# Reading the surface of YbeY with a minibinder

An aspartate sits on a β-strand of endoribonuclease YbeY from Pseudomonadota, a negative charge among largely hydrophobic neighbours. A 72-residue minibinder lies across this patch.

Target: MSEQLETVRTETPDDGDDDPEPPGRLQLDIIIEDGDWSAFAPVEEALNEVAETVARHLNLDRAEAAIALSSDERVRSLNRTYRGMDKPTNVLSFPATDAGQIPGEPRHLGDIILAAETVRREAAAEGKPLRHHLQHLVVHGLLHLLGYDHETEAQARVMEALEVEILRRIGVPDPYAAPFPSEA

Starting design: MVSLSELKSLEDIQKALDQAKTAKELKEFYEQKLQEAKENPEGVETFKELRAEAFIFFIRRFPDSKEFGFNV

The predicted pose of the binder on its target:
């Protein structure tokens, strides 16, 4: 029995390749489908930060969603088809149905698509960092996948309050704060 | 009809999706693979890759159709 071959130096525990990474509570499939997203780099880090924070704030457990980073052209077509509005918009959300779930698997929340050109224009017009505006829109899209809505004033206030609190936790200023005295 | 177990790469998934000529065909193929995944746990990871690719394929090829099953 070779006791001298069990030295700590030959079997150091810092081999990190054996450590499993803990699963995140909300996993994102992030796809750059169209549009120029280079100015948003590092975009995956920014979106994963949102997913972690949303999941923690809302106590999500084992969820997943897809995010398509796309273009005005693509989003305009979808906006016309699904909402009857033939114009681009910044983000569209497509919630999954119960039929789309696989028993025993993470809850599939659905899909989000963003329009690069609109996101850039809005950030510039409001004097916001691209990262902050992107993160706000993804929080907004994820809340839609989770069943929040803004069809009424009361629903909008609830949803906006959640957005503000989630964004505060990642250092993003309140996107609904008026930079000027508001007439709203 | 290609099964989930026969889809061994992203390229296999993309080729299978590319055979759909209409939004209805894409939806039917997707729903068949979803059902296979519900019945056969070994296909679930392949289905999740297919699901993401099907979303991209749909928005590129059939943006004027409400047939796809990610929504109503």
């Amino acid at each position: 029995m070779s006791e001298q071959l069990e030295t700590v130096r030959t079997e150091t525990p810092d081999d990190g390749d054996d450590d499993p990474e803990p699963p995140g509570r909300l996993q994102l499939d992030i796809i750059i489908e169209d549009g120029d997203w280079s100015a948003f780099a590092p975009v995956e880090e920014a979106l994963n930060e949102v997913a972690e924070t949303v999941a923690r704030h809302l106590n999500l457990d084992r969820a997943e969603a897809a995010i398509a980073l796309s273009s005005d052209e693509r989003v305009r077509s979808l906006n016309r088809t699904y909402r009857g509005m033939d114009k681009p918009t910044n983000v569209l959300s497509f919630p999954a149905t119960d039929a789309g779930q696989i028993p025993g698997e993470p809850r599939h929340l659905g899909d989000i698509i963003l329009a690069a050109e609109t996101v850039r224009r809005e950030a510039a017009a409001e004097g916001k960092p691209l990262r902050h505006h992107l993160q706000h829109l993804v929080v907004h899209g994820l809340l839609h996948l989770l069943g929040y809505d803004h069809e009424t004033e009361a629903q909008a206030r609830v949803m906006e309050a959640l957005e503000v609190e989630i964004l505060r936790r990642i250092g993003v200023p309140d996107p609904y704060a008026a930079p000027f005295p508001s007439e709203a | 009809m290609v099964s989930l177990s026969e889809l061994k790469s992203l390229e296999d998934i993309q080729k299978a999706l590319d055979q759909a000529k209409t939004a209805k065909e894409l939806k039917e193929f997707y729903e068949q693979k979803l059902q296979e995944a519900k019945e056969n746990p070994e296909g679930v990871e392949t289905f999740k890759e297919l699901r993401a690719e099907a979303f991209i394929f749909f928005i590129r090829r059939f943006p004027d159709s409400k047939e796809f099953g990610f929504n109503v």

All structures and binding effects here are predicted by computation, not measured in a laboratory.

The binder's third helix crosses the target's strands, including that aspartate, D111. Its second helix meets the target around G100 and I102, and its closing loop runs past target T81 and Y82. Each mutant is compared with the working design, the best so far.

## A52→T + F58→W

How is this mutant predicted to fare against the starting design?

Result: It fares better and becomes the working design. Both mutations lie in helix 3. A52 only grazes target D29, whereas threonine hydrogen-bonds to it and rests against target I31. F58 skims target Y82, whereas the larger tryptophan nestles among target L78, Y82 and F94. Either could explain the gain.

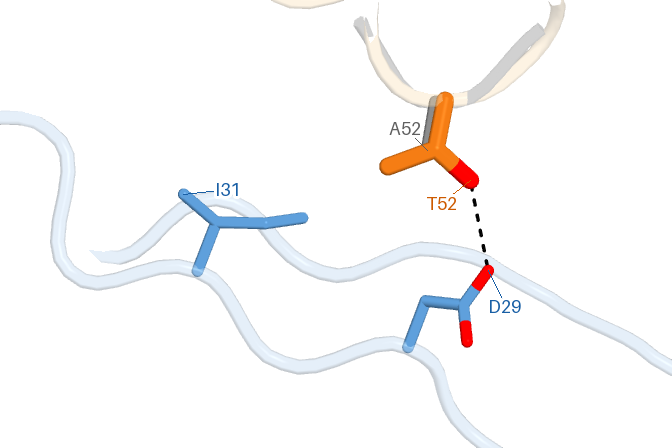
A52→T beside target D29 and I31, with the old side chain gray, the new one orange and target residues blue. These views use one predicted model apiece and draw its polar contacts as dashes; the discussion ignores those that don't recur across predictions.

## E31→K + W58→F

Is binding predicted to improve with this pair?

Result: No, it stays about the same. Binder position 31, in helix 2, has no lasting target contact with either charge. Restoring F58 gives up the tryptophan's hydrophobic contacts at no evident cost, hinting that T52 matters more.

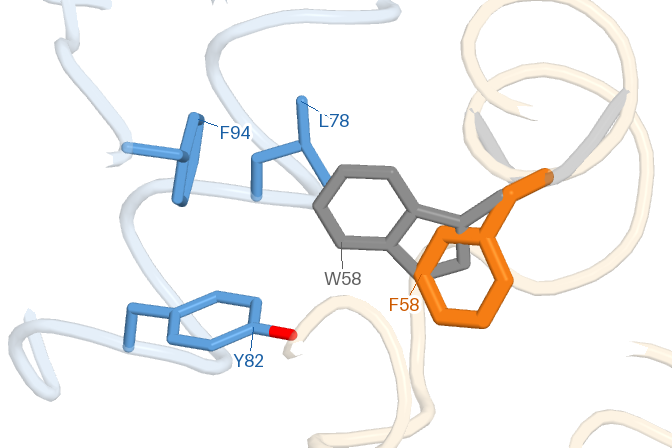
W58→F near target L78, Y82 and F94.

## W58→V + D64→S

Claim: this mutant is a better predicted binder than the working design. Agree or disagree?

Result: Disagree; it is about equal. V58 loses steady touch with the target, and binder loop position 64 stays peripheral. The binder's F70 now meets target Y82 and F94, perhaps compensating for the missing ring.

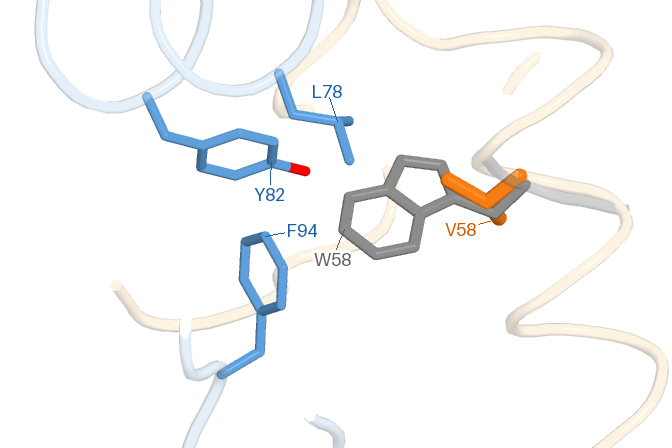
W58→V near target L78, Y82 and F94.

## V44→E + F55→I

Do these mutations sacrifice predicted binding strength?

Result: Yes, a great deal, and no reliable bound arrangement emerges. In the working design's helix 3, V44 touches target E105 and F55 covers target A68 and D111. Glutamate may repel E105, and isoleucine may fill the ring's space poorly.

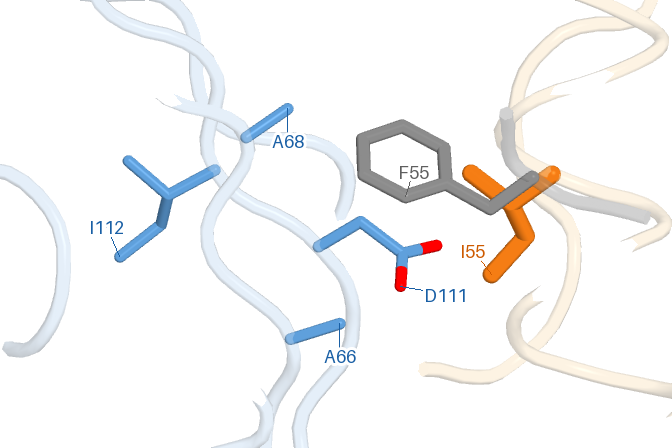
F55→I, overlaid on the working design's pose, with target A66, A68, D111 and I112.

## R51→Y + F55→N

Is it correct that this mutant outperforms the working design in the predictions?

Result: Incorrect; it falls far short, and its placement is uncertain. R51, in helix 3, normally forms a salt bridge with target E64 and leans on target H108. Tyrosine lacks that charge, while small, polar asparagine seems a poor substitute for F55 over target A68.

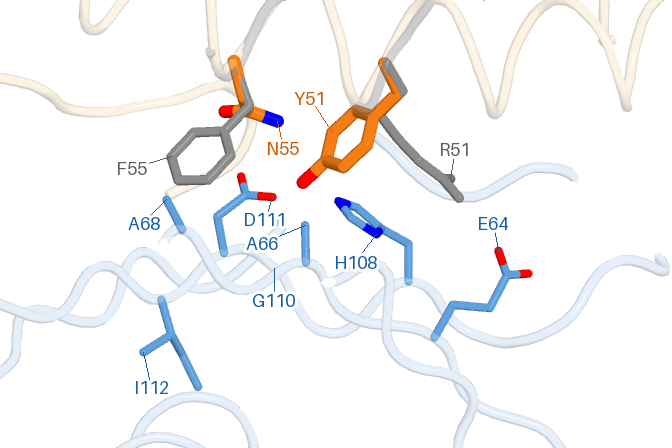
R51→Y + F55→N, overlaid on the working design's pose, with target E64, A68, H108 and D111.

## K38→I + V44→I

How would you describe the predicted impact on binding?

Result: Negligible, most likely. In helix 2, I38 gives up the lysine's hydrogen bond to the target's A99 backbone, but keeps target I102 and adds P103. I44 touches target I102 as well as E105. Extra nonpolar contact may offset the lost bond.

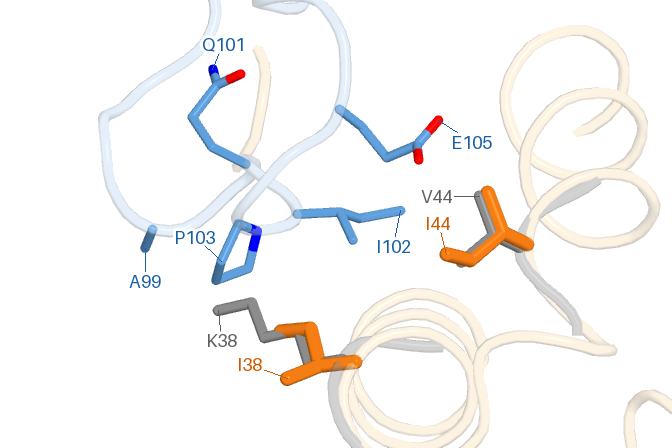
K38→I + V44→I beside target A99, I102, P103 and E105.

## R60→Y + K66→Y

How does this mutant fare in the predictions against the working design?

Result: It fares far worse, with no trustworthy docking. R60, at the end of helix 3, normally holds target E33 through a salt bridge and a backbone hydrogen bond. K66, in the loop, lies against target T81 and Y82. Both positive charges are removed, and either change could be responsible.

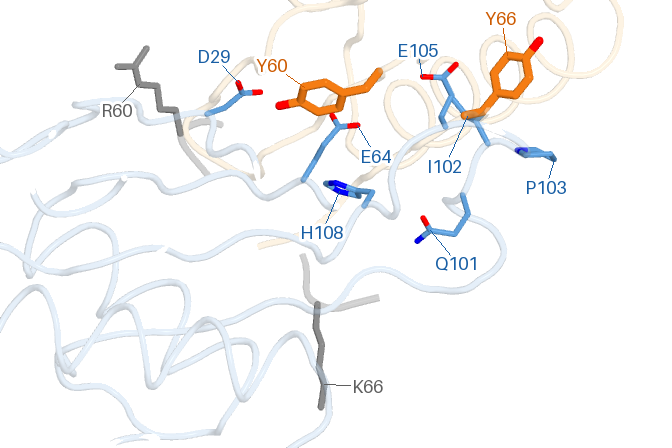
R60→Y + K66→Y, overlaid on the working design's pose, with target D29, E64, I102 and H108.

## K38→Y + R60→Y

Is the binder expected to hold the target better with these tyrosines?

Result: No, far worse. Y38 trades target A99 and I102 for P103. Y60 rests against target R74 and abandons E33. Since I38 loses the A99 bond without evident harm, suspicion falls mainly on position 60.

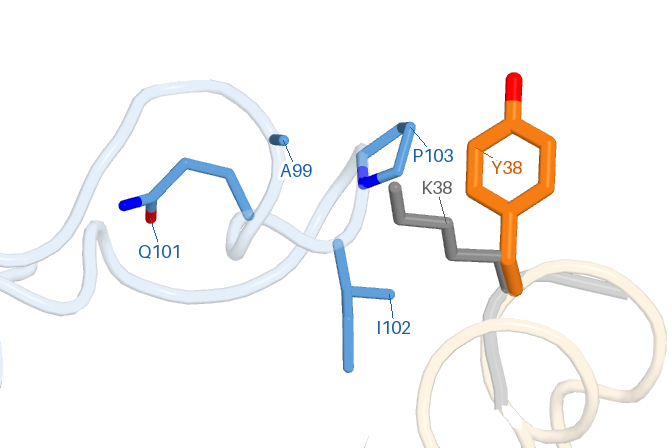
K38→Y beside target A99, Q101, I102 and P103.

## D64→E + N71→H

Claim: this mutant has the higher predicted affinity. Agree or disagree?

Result: Disagree; the two are about level. Binder E64 brushes target S77 and T81, just as aspartate does. Near the binder's tail, H71 keeps the asparagine's contact with target P95, adds A96 and makes a backbone hydrogen bond with T97. The contacts do not explain why this brings no gain.

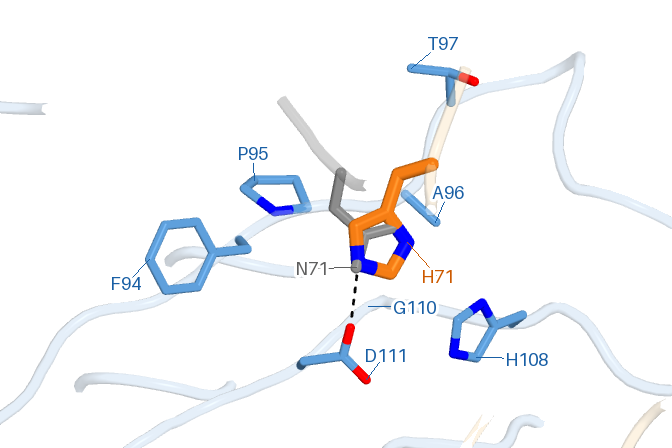
N71→H beside target F94, P95, A96 and T97.

## L34→A + A37→H

Does this pair give up predicted binding strength?

Result: Yes, binding weakens. In helix 2, L34 covers target G100 and I102, whereas alanine meets only A99. H37 presses closer to target I102 than A37 does, but binder K38 loses its hold on target A99 and I102. Moving bulk along the helix may spoil the fit to this stretch.

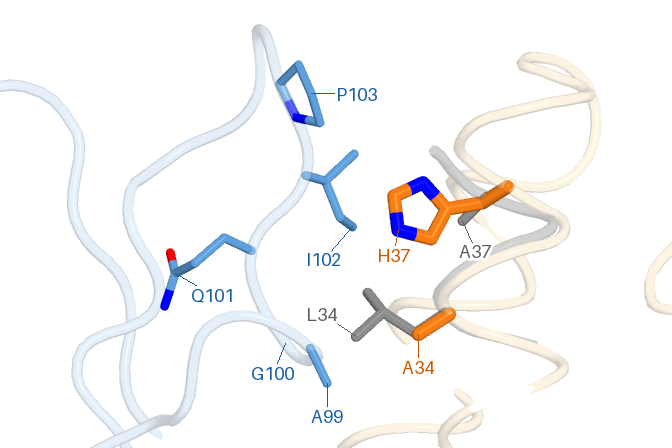
L34→A + A37→H beside target A99, G100 and I102.

## L34→W + S65→E

Is it fair to say this mutant is predicted to outperform the working design?

Result: No; performance is on par. W34 leaves target I102, spreads over D98, A99 and G100, and hydrogen-bonds to the Q101 backbone. Binder K38 loses the same contacts as in the previous mutant, so the large ring may compensate. Loop position 65 only skims target T81 and Y82 either way.

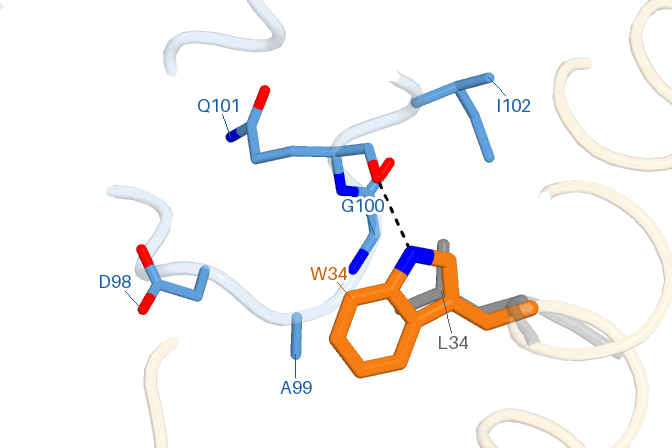
L34→W beside target D98, A99, G100, Q101 and I102.

## L34→R + F55→E

What effect are these mutations expected to have on binding?

Result: Strongly negative, most likely, and the bound position is unresolved. Charges replace two hydrophobic side chains. Arginine may suit target G100 and I102 poorly, and E55 would face the like charge of target D111.

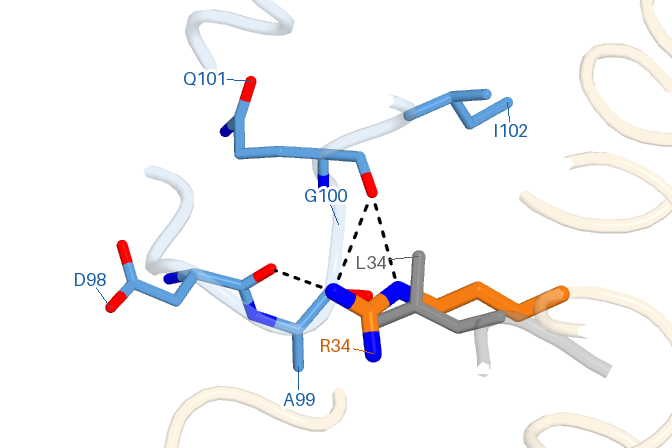
L34→R beside target D98, A99, G100, Q101 and I102.

## R51→H + N71→E

How does this mutant compare in predicted binding?

Result: It fares worse. H51 hydrogen-bonds to target H108 and D111 but loses the salt bridge to target E64. E71 slips back from target P95. On this acidic surface, removing a positive charge and adding a negative one could both hurt.

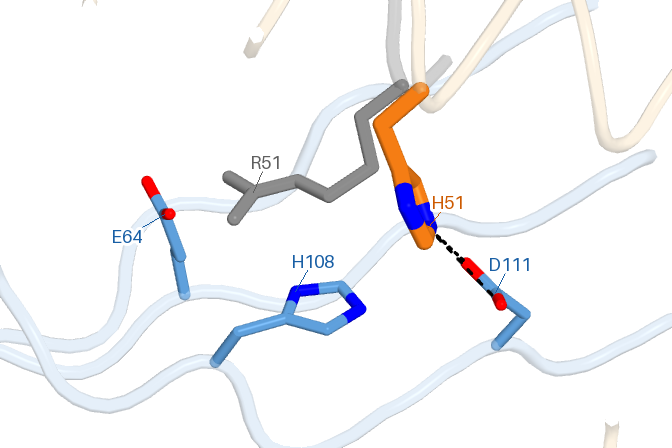
R51→H beside target E64, H108 and D111.

## F47→L + R60→M

Does predicted binding get better with this pair?

Result: No, it gets far worse. L47, in helix 3, keeps the phenylalanine's contact with target I102. M60 is long like arginine but uncharged, and it scarcely reaches target E33 or R74. Losing the bonds to E33 is the likelier cause.

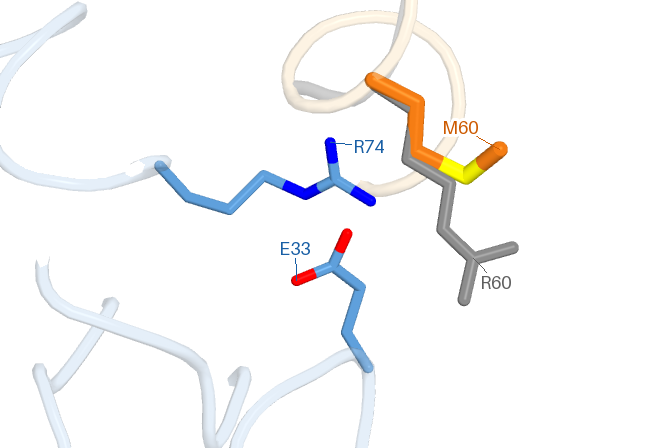
R60→M near target E33 and R74.

## R60→Y + D64→L

Claim: this mutant is predicted to bind more tightly. Agree or disagree?

Result: Disagree; it is far weaker. Binder L64 only grazes target Y82. This time Y60 hydrogen-bonds to target E33 and touches R74 and L78, but it cannot form a salt bridge. Every replacement of R60 accompanies a large drop, suggesting that its charge matters, even with target R74 nearby.

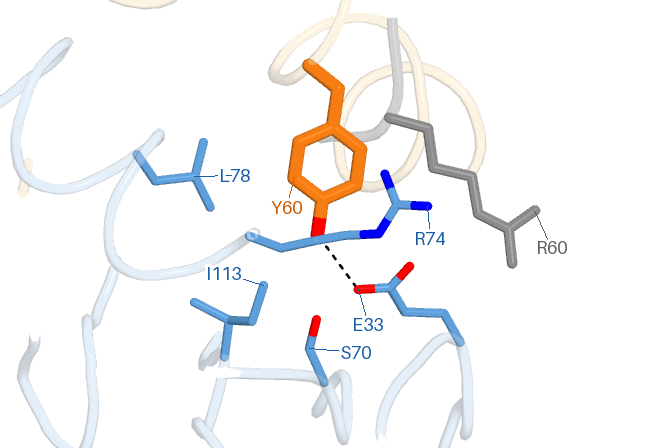
R60→Y beside target E33, R74, L78 and I113.

## V44→M + F55→V

Is predicted strength sacrificed here?

Result: Yes, heavily, and no dependable complex emerges. Methionine lengthens the side chain facing target E105, while valine shortens the one over target A68 and D111. Isoleucine, asparagine, glutamate and valine at 55 all accompany this outcome. That points to the aromatic ring, although it is never changed alone.

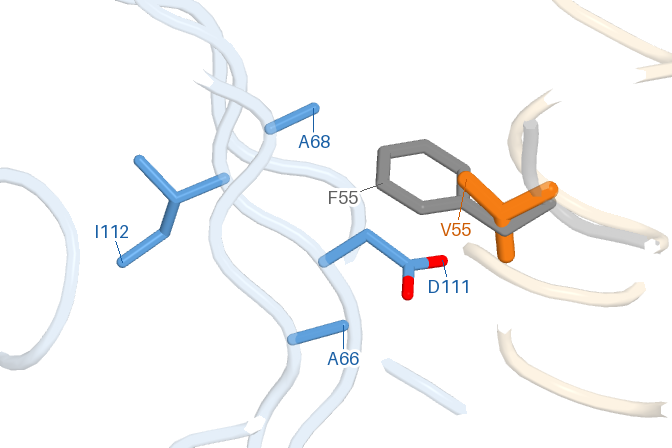
F55→V, overlaid on the working design's pose, with target A66, A68, D111 and I112.

## K33→A + W58→F

Is it correct that this mutant beats the working design in predicted binding?

Result: Incorrect; it is on par. Binder position 33, in helix 2, stays clear of the target with either residue. F58 again gives up target L78 and F94 and only skims Y82, further suggesting that the tryptophan is optional.

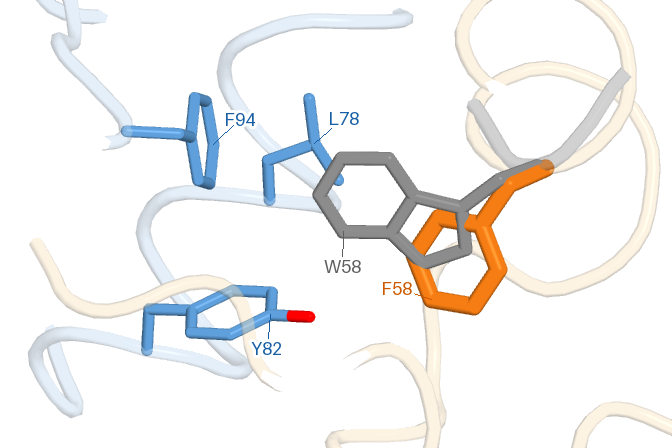
W58→F near target L78, Y82 and F94.

## E67→Y + F70→S

How would you describe this pair's predicted effect on binding?

Result: Positive, most likely, and both mutations are kept. Neither original loop residue holds the target steadily. Y67 lies against target F94 and D111, hydrogen-bonds to D111 and makes a backbone hydrogen bond with target Y82. S70 touches target F94 and bonds to the P95 backbone, while binder V72 settles against P95. Together they appear to anchor a loose loop, but their shares cannot be separated.

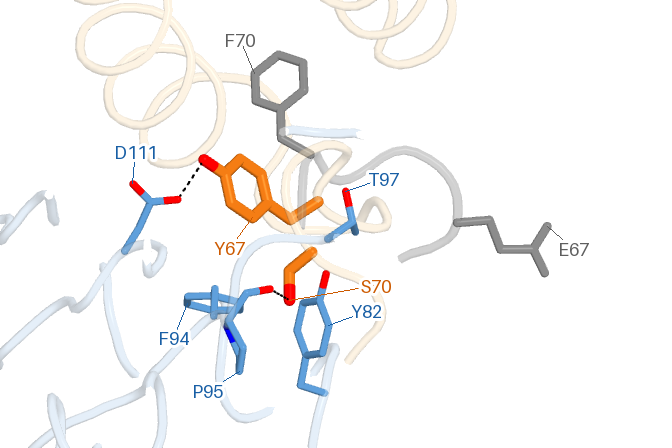
E67→Y + F70→S, with the old binder overlaid on the new pose, beside target Y82, F94, P95 and D111.

## What YbeY wants from a binder

The best design carries A52→T + F58→W + E67→Y + F70→S. It is predicted to bind far better than the starting design, with a confidently modelled interface.

Final design: MVSLSELKSLEDIQKALDQAKTAKELKEFYEQKLQEAKENPEGVETFKELRTEAFIFWIRRFPDSKYFGSNV

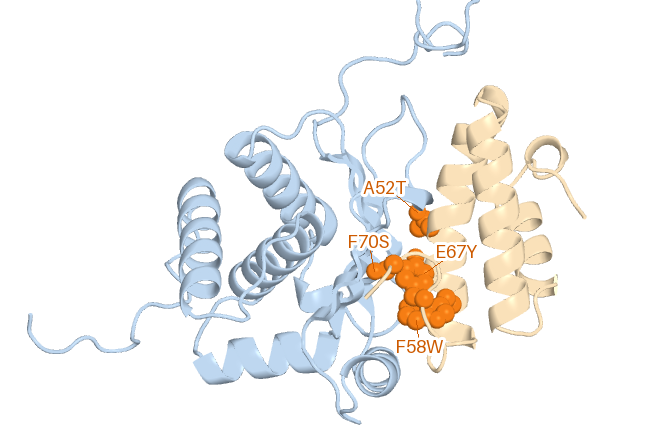
The final complex, with the target pale blue, the binder pale orange and side chains that differ from the start as orange spheres.

The predictions favor an aromatic core flanked by positive charges, though this is inferred from paired mutations. Binder F55 covers target A68, F94, D111 and I112, while R51 pairs with target E64 and R60 with target E33. A small hydroxyl side chain at 52 suits target D29 and I31. In the loop, tyrosine at 67 with serine at 70 combines contact with target F94 and hydrogen bonds to D111 and the target's backbone.

Position 34 appears to want a sizeable hydrophobic residue, leucine or tryptophan, against the target around G100. Binder positions 31, 33, 58, 64 and 65 look more tolerant, and isoleucine is accepted at 38 and 44 together.

The predictions argue against smaller or charged residues at 55, against alanine or arginine at 34, and against exchanging either interface arginine for a neutral side chain, even one that makes new hydrogen bonds.